# Substitutions in a minibinder against a winged helix-turn-helix protein

The target was a winged helix-turn-helix domain-containing protein from Halobacteriales.

Target sequence, possibly a single domain of the protein: MDRQSAHWMKREDERILEFLEEEGLSTASLISREVFESVSMGHVRERLHMLAGAELVGSLTTDRTHWELTQAGQRYLDGDLDAENQPRPRLGRVLRND

Starting minibinder: MKSLEELIRLLAEYGGISEEDARRVFEAASRSSDPAVKEKFEAAVLLLELVARARRRGEPPPDERVTARAMRSLNRLVRRRVFGEQ

Folding the sequences together gives this model.
Amino acid sequence: MDRQSAHWMKREDERILEFLEEEGLSTASLISREVFESVSMGHVRERLHMLAGAELVGSLTTDRTHWELTQAGQRYLDGDLDAENQPRPRLGRVLRND
Amino acid sequence: MKSLEELIRLLAEYGGISEEDARRVFEAASRSSDPAVKEKFEAAVLLLELVARARRRGEPPPDERVTARAMRSLNRLVRRRVFGEQ
Repeated sequence: MDRQSAHWMKREDERILEFLEEEGLSTASLISREVFESVSMGHVRERLHMLAGAELVGSLTTDRTHWELTQAGQRYLDGDLDAENQPRPRLGRVLRND
Repeated sequence: MKSLEELIRLLAEYGGISEEDARRVFEAASRSSDPAVKEKFEAAVLLLELVARARRRGEPPPDERVTARAMRSLNRLVRRRVFGEQ
């Protein structure tokens, strides 16, 4: 099982995607608390927005508090999708909540 | 207003567990002070309420895979953190 990550992805992104695969719909607060020892909720939220820009995760609600793995995200974890071929998230725009 | 019994039945259905086990899990999660259990329970109830509403209205429910994953996750978390199971 060899995953094909994109150049913009960080190590935390793999952990977030794996948590969503196992645990399902989750908040940034839950992910930060359960997955990481020292990664803040704010950083997790930043990564979730980046992953959403690449369509690897999606938000169930318009307030973007609850996150789920998409089919593309599942295929990425299964080694069946090259994340470099996904839409390219734009760091500045994602962080500005555009 | 949704009946508690309907939500428990849906938890059993999507979680792939008995109604007896779903009741135990639902009641334990609703009373838990563990932040992870509370947050997971809130996500689960959100999905179950959407499913119940969609069924009453004859509308498409949320993605079944998303719902099932959330219910199985709640069940595992409660068993591990509240019931002390492995």

All structures and binding effects described here were computed, and none was measured.

## Round 1: K40M and A68R

With K40M and A68R in the binder, predicted binding was far weaker than for the starting design, which remained the reference, or best design so far. K40, in the binder's third helix, had hydrogen-bonded to the backbone of target E23 and L25, while A68, in the fourth, had no steady contact. The variant could not be placed reliably on the target. Methionine cannot donate lysine's hydrogen bonds and arginine adds bulk and charge, but the two effects could not be separated.

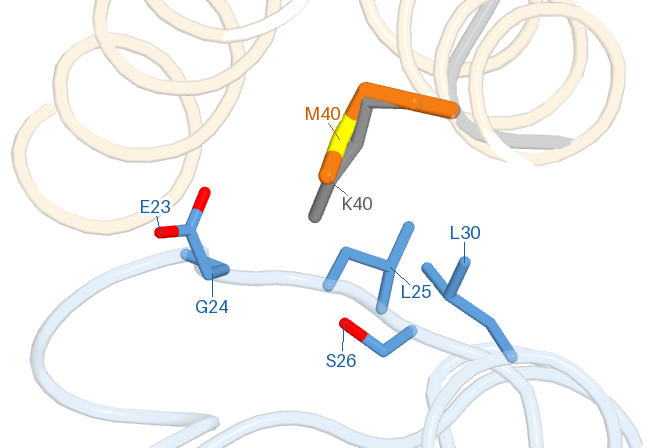
K40M is laid onto the earlier pose, with the old side chain gray, the new one orange, and target residues, including E23 and L25, blue. In every panel, a dashed line is a polar contact in that particular model; the discussion ignores those that don't recur across predictions.

## Round 2: A43M and R69Y

The pair A43M and R69Y was far inferior by the score and was dropped. A43, in the binder's third helix, had rested against target L25. R69, in the fourth, had lain against target E21 and G24 and hydrogen-bonded to Q74 and the E21 backbone. No dependable model of the complex emerged. Either crowding at position 43 or the loss of arginine's several hydrogen-bond donors could have been responsible.

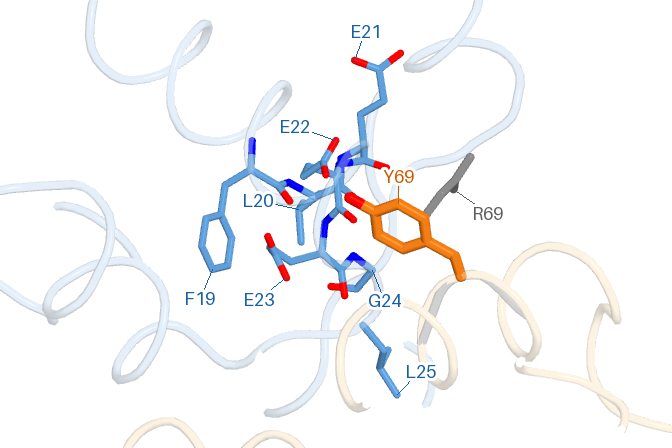
R69Y is superimposed on the earlier pose beside target residues F19 through L25.

## Round 3: R65A

R65A alone was predicted to impair binding severely, so arginine stayed. This residue of the binder's fourth helix had only grazed target Q71, yet without it the binding mode became uncertain. So slight a contact did not explain the result, although the positive charge may have mattered near an acidic target surface.

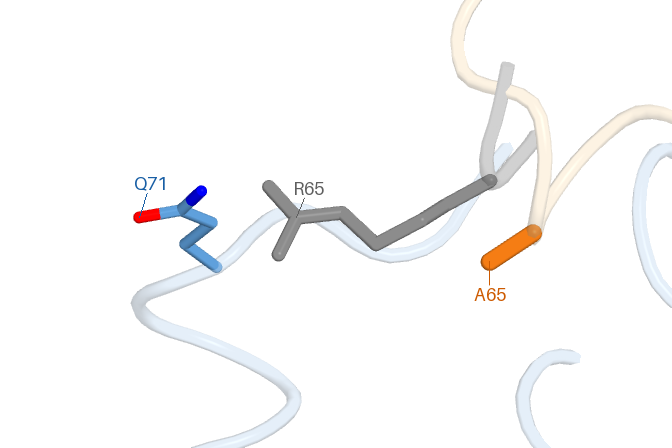
R65A is shown with target Q71.

## Round 4: E39L and K40A

Combining E39L with K40A made predicted binding much weaker, and the reference was unchanged. E39, in the binder's third helix, had hydrogen-bonded to target T27, S29 and the L30 backbone, lain against S29 and L30, and formed a salt bridge with R33. Neither new side chain could supply the polar bonds of E39 or its neighbor K40. The variant had no trustworthy placement, and the loss could not be assigned to either substitution.

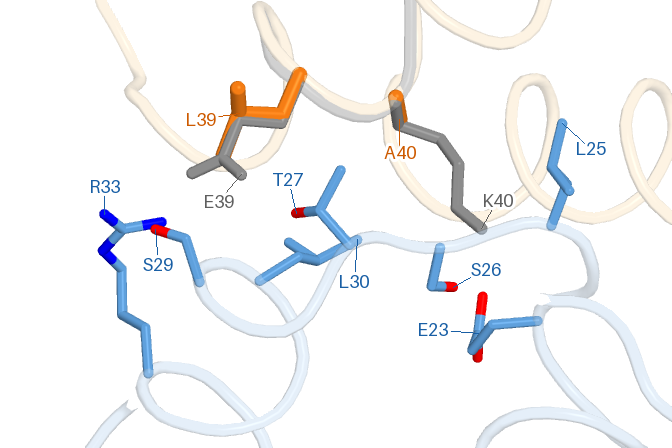
E39L and K40A are overlaid on the earlier pose near target E23, L25, T27, S29, L30 and R33.

## Round 5: E39A

On its own, E39A was far inferior to the reference by the score and was discarded. The model no longer settled on a clear arrangement of the two proteins. A carboxylate can accept several hydrogen bonds while pairing with a positive charge, which suited target T27, S29 and R33. A methyl group can do neither, suggesting that binder E39 was an anchor of the interface.

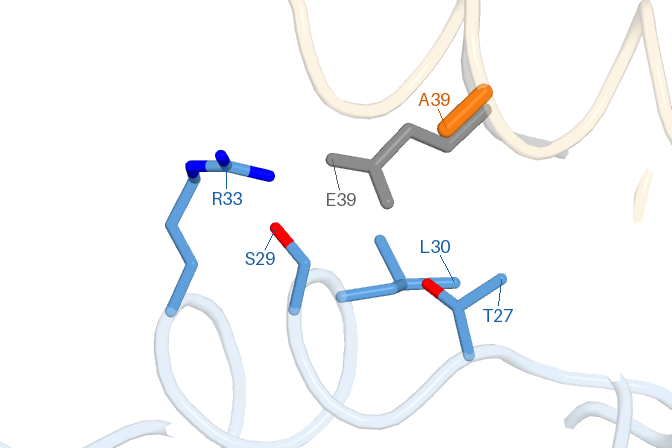
E39A is laid onto the earlier pose beside target T27, S29, L30 and R33.

## Round 6: R76W

Predicted binding fell sharply with R76W, which was not kept. R76, in the binder's fourth helix, had formed salt bridges with target E22 and E23 and a hydrogen bond to the E22 backbone. With tryptophan, the complex could not be modelled with confidence. A rigid, neutral ring was probably a poor partner for two adjacent carboxylates.

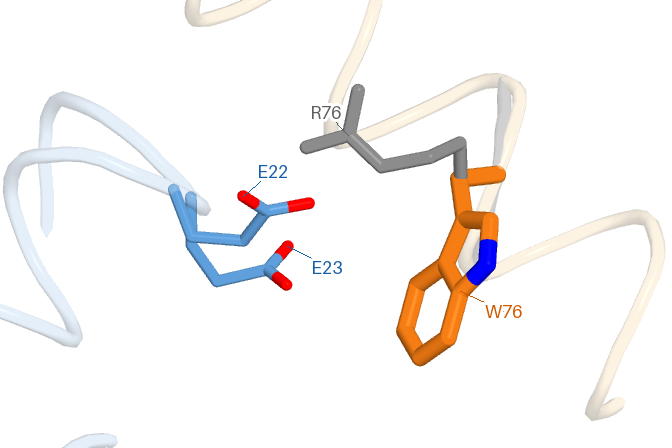
R76W is superimposed on the earlier pose next to target E22 and E23.

## Round 7: R76K

R76K left predicted binding about the same, and the reference retained arginine. Lysine preserved the salt bridge with target E22, though it lost the one with E23 and the backbone hydrogen bond. Set beside the tryptophan result, this suggested that a positive charge on a flexible side chain mattered more than arginine's exact contacts.

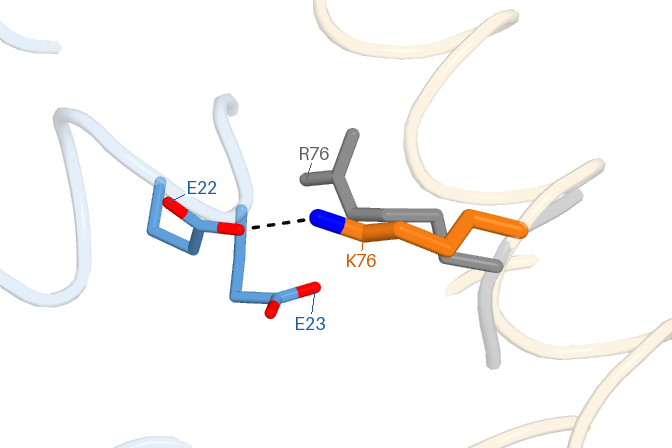
R76K is shown with target E22 and E23.

## Round 8: K40F and R76Q

Together, K40F and R76Q were predicted to impair binding greatly, and neither was carried forward. Phenylalanine put a ring where binder K40 had bonded to the backbone of target E23 and L25, and glutamine removed the charge facing E22 and E23. The resulting pose was unreliable. The outcome fitted a need for charge at position 76 but did not test it separately.

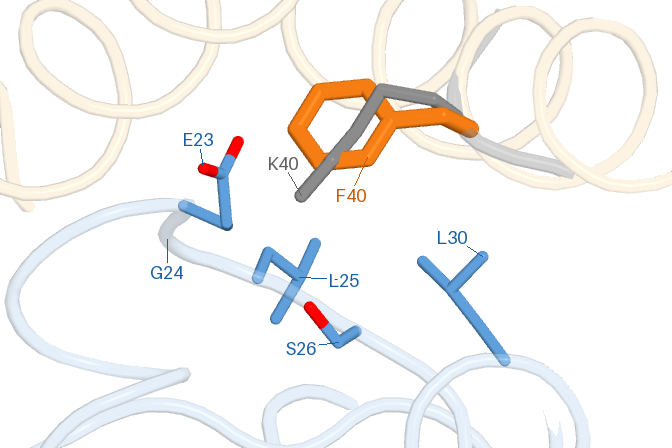
K40F is overlaid on the earlier pose near target E23 through S26 and L30.

## Round 9: K40M and A70T

The variant carrying K40M and A70T was far superior by the score and became the new reference. Methionine gave up lysine's backbone hydrogen bonds and only brushed target E23, L25, S26 and L30. In the binder's fourth helix, A70 had scarcely reached target E23, whereas T70 hydrogen-bonded to the L25 backbone.

The threonine hydroxyl may have taken over from lysine in satisfying this target loop, but neither substitution was tested alone, so the gain belonged to the pair. K40M had also been present in round 1, and its effect evidently could not be judged apart from its partner.

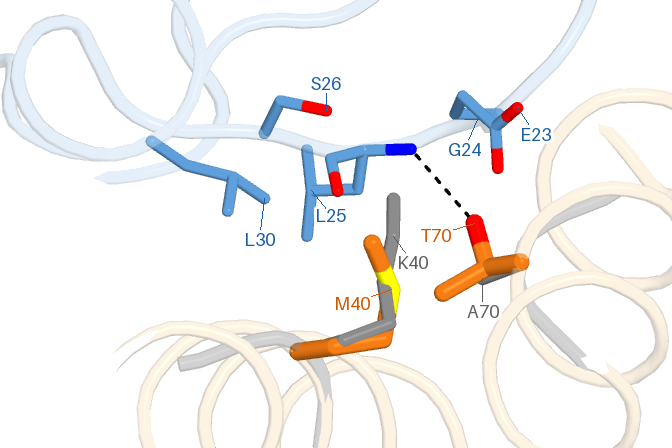
K40M and A70T are shown with target E23, G24, L25, S26 and L30.

## Round 10: A43L

A43L gave weaker predicted binding than the new reference and was set aside. Alanine had contacted target L25, and leucine also reached S26, T27 and H66. Elsewhere, binder V66 gained contact with target G24, but binder E39 lost its hydrogen bond to the L30 backbone and binder L47 parted from target L60. The larger side chain may have fitted too tightly, despite touching more of the target.

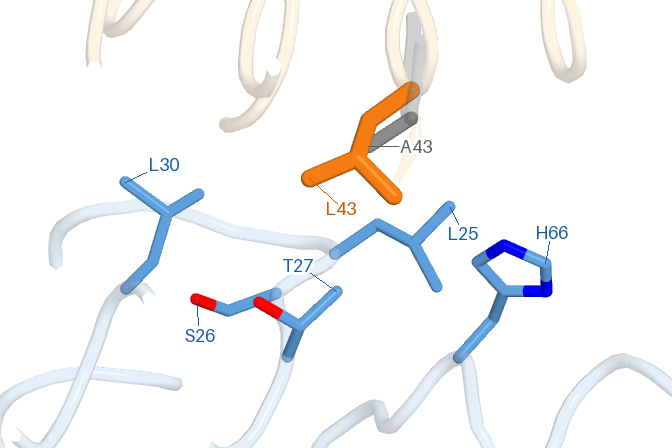
A43L is shown among target L25, S26, T27, L30 and H66.

## Round 11: M40T and L47W

Introducing M40T with L47W produced a variant far inferior by the score, and the reference stood. In the binder's third helix, M40 had made only light contacts, while L47 had nestled against target L25 and L60. The variant's position on the target was poorly defined. Tryptophan may have been too large for that leucine patch, although the threonine could also have contributed.

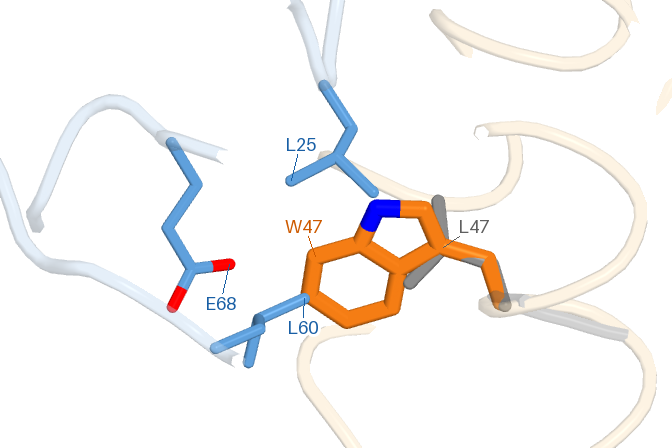
L47W is laid onto the earlier pose beside target L25, L60 and E68.

## Round 12: A43V

With A43V, predicted binding was essentially unchanged, and alanine was kept. Valine touched target L25 and H66. The contacts gained and lost at binder V66, E39 and L47 matched those seen with leucine, so they could not explain why only leucine fared worse. Size offered a plausible reason: the site seemed to accommodate valine but not comfortably anything longer.

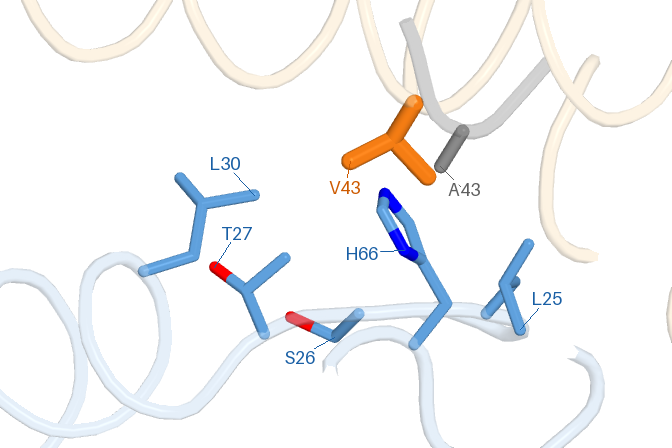
A43V is shown among target L25, S26, T27, L30 and H66.

## Round 13: V66T

V66T was predicted to improve binding and was carried into the reference. V66, in the binder's fourth helix, had leaned against E68 on a target strand. Threonine kept that contact, added a hydrogen bond to E68 and also met target L25. It resembles valine in shape but replaces one methyl with a hydroxyl, which probably suited a site with both a carboxylate and a leucine. The gain came even though D63, in a binder loop, now lay close to the like charge of target E68.

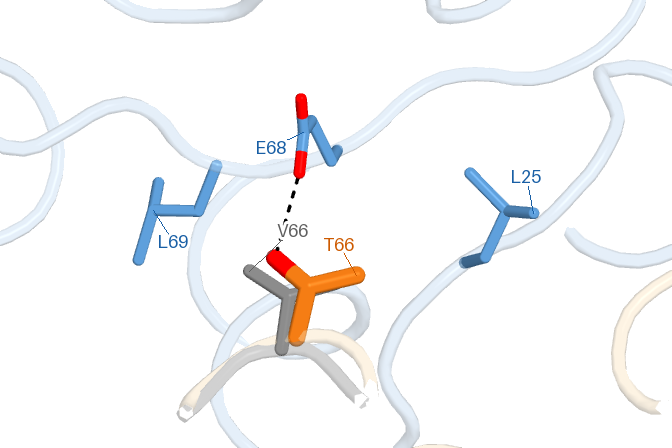
V66T is shown with target L25, E68 and L69.

## Round 14: T70M

Predicted binding was much weaker after T70M, so threonine stayed. The substitution removed the hydroxyl that had bonded to the backbone of target L25, and no convincing pose was found. This supported a role for binder T70, although the missing hydrogen bond could not be distinguished from crowding by the longer methionine.

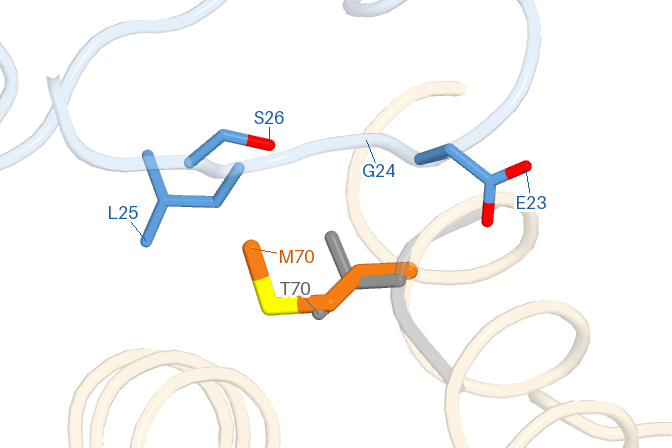
T70M is superimposed on the earlier pose near target E23 through S26.

## Round 15: A36M

A36M proved inferior by the score and was not adopted. A36, in the binder's third helix, had been in marginal contact with target L30 and E34. Methionine pressed against E34, but binder R81 lost its salt bridge to that residue, and binder E39 lost both its packing and its backbone hydrogen bond at target L30. A nonpolar contact with a glutamate was apparently poor compensation.

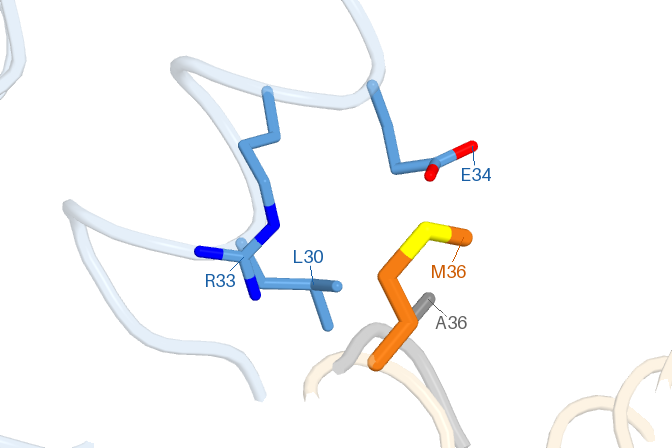
A36M is shown beside target L30, R33 and E34.

## Round 16: R76S

R76S was predicted to impair binding strongly, leaving the reference as it was. By this stage, binder R76 formed its salt bridge with target E23, and serine made no lasting contact. Binder S73 gained a hydrogen bond to the E23 backbone, which did not make up the difference. Small serine and large tryptophan had both fared badly where lysine was tolerated, pointing to charge as the likely requirement.

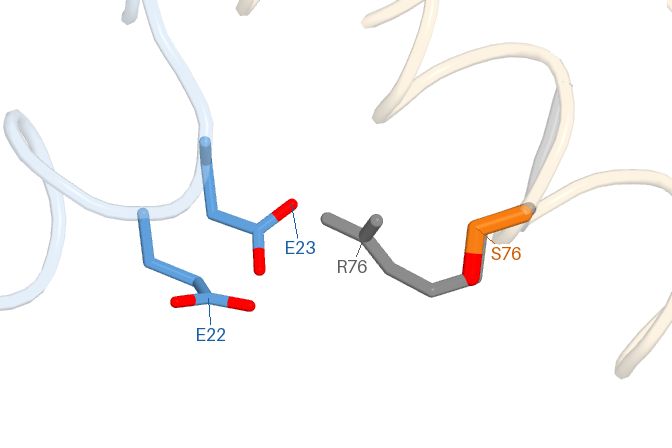
R76S is shown with target E22 and E23.

## Round 17: E39H and A43M

E39H together with A43M gave far weaker predicted binding, and both were rejected. Histidine still touched target L30 and hydrogen-bonded to R33, but the salt bridge and the bonds to T27, S29 and the L30 backbone were gone. Methionine extended from target L25 to S26, T27 and H66, as leucine had. Earlier rounds suggested that both changes were unfavorable, though their shares were unknown.

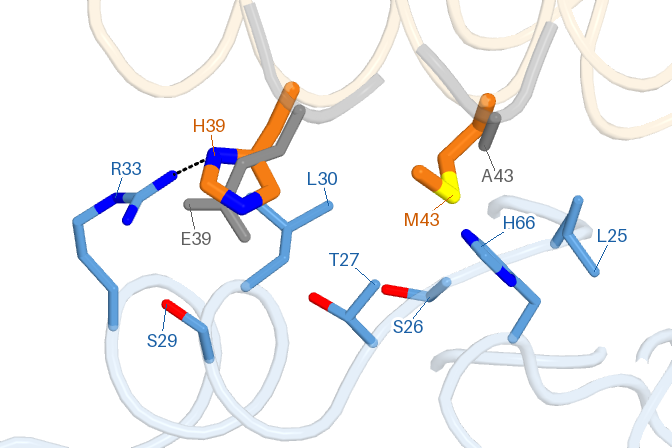
E39H and A43M are shown with target L25, S26, T27, S29, L30, R33 and H66.

## The final design and the target's preferences

The best design was the reference from round 13. It carried K40M, V66T and A70T, had a confidently modelled interface, and was far superior to the start by the score.

Final sequence: MKSLEELIRLLAEYGGISEEDARRVFEAASRSSDPAVKEMFEAAVLLLELVARARRRGEPPPDERTTARTMRSLNRLVRRRVFGEQ

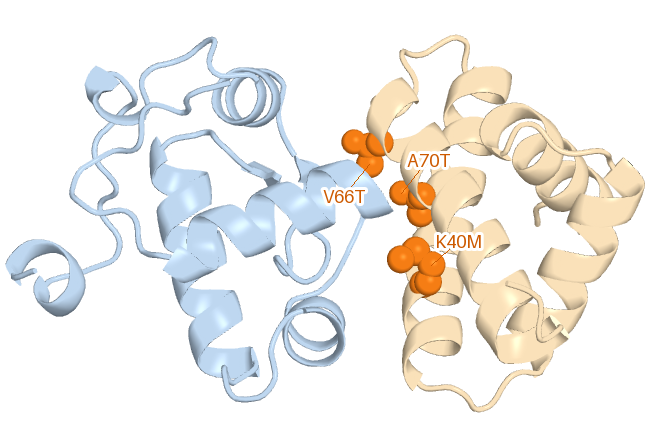
The final complex is shown with the target pale blue, the binder pale orange, and the side chains that differ from the start as orange spheres.

On the binder's third helix, the predictions favored glutamate at position 39, facing target T27, S29 and R33, and a small side chain, alanine or valine, at 43 against target L25. Alanine was preferred to methionine at 36. Binder L46, L47 and L50 covered target L60, though none was tested alone.

On the fourth helix, they favored threonine at 66 for target E68 and threonine at 70 for the L25 backbone, the latter alongside M40. Position 76 called for a positive charge near target E22 and E23, and arginine was preferred to alanine at 65, where it ended up hydrogen-bonded to target Q74. Binder R69, S73 and R81 supplied further polar contacts to target E21 and Q74, E23, and E34, respectively, but their individual worth was not established.

The predictions argued against removing the charges at binder positions 39, 65 and 76, and against long nonpolar side chains at 36, 43 and 70. They favored compact side chains and well-matched polar groups over added bulk.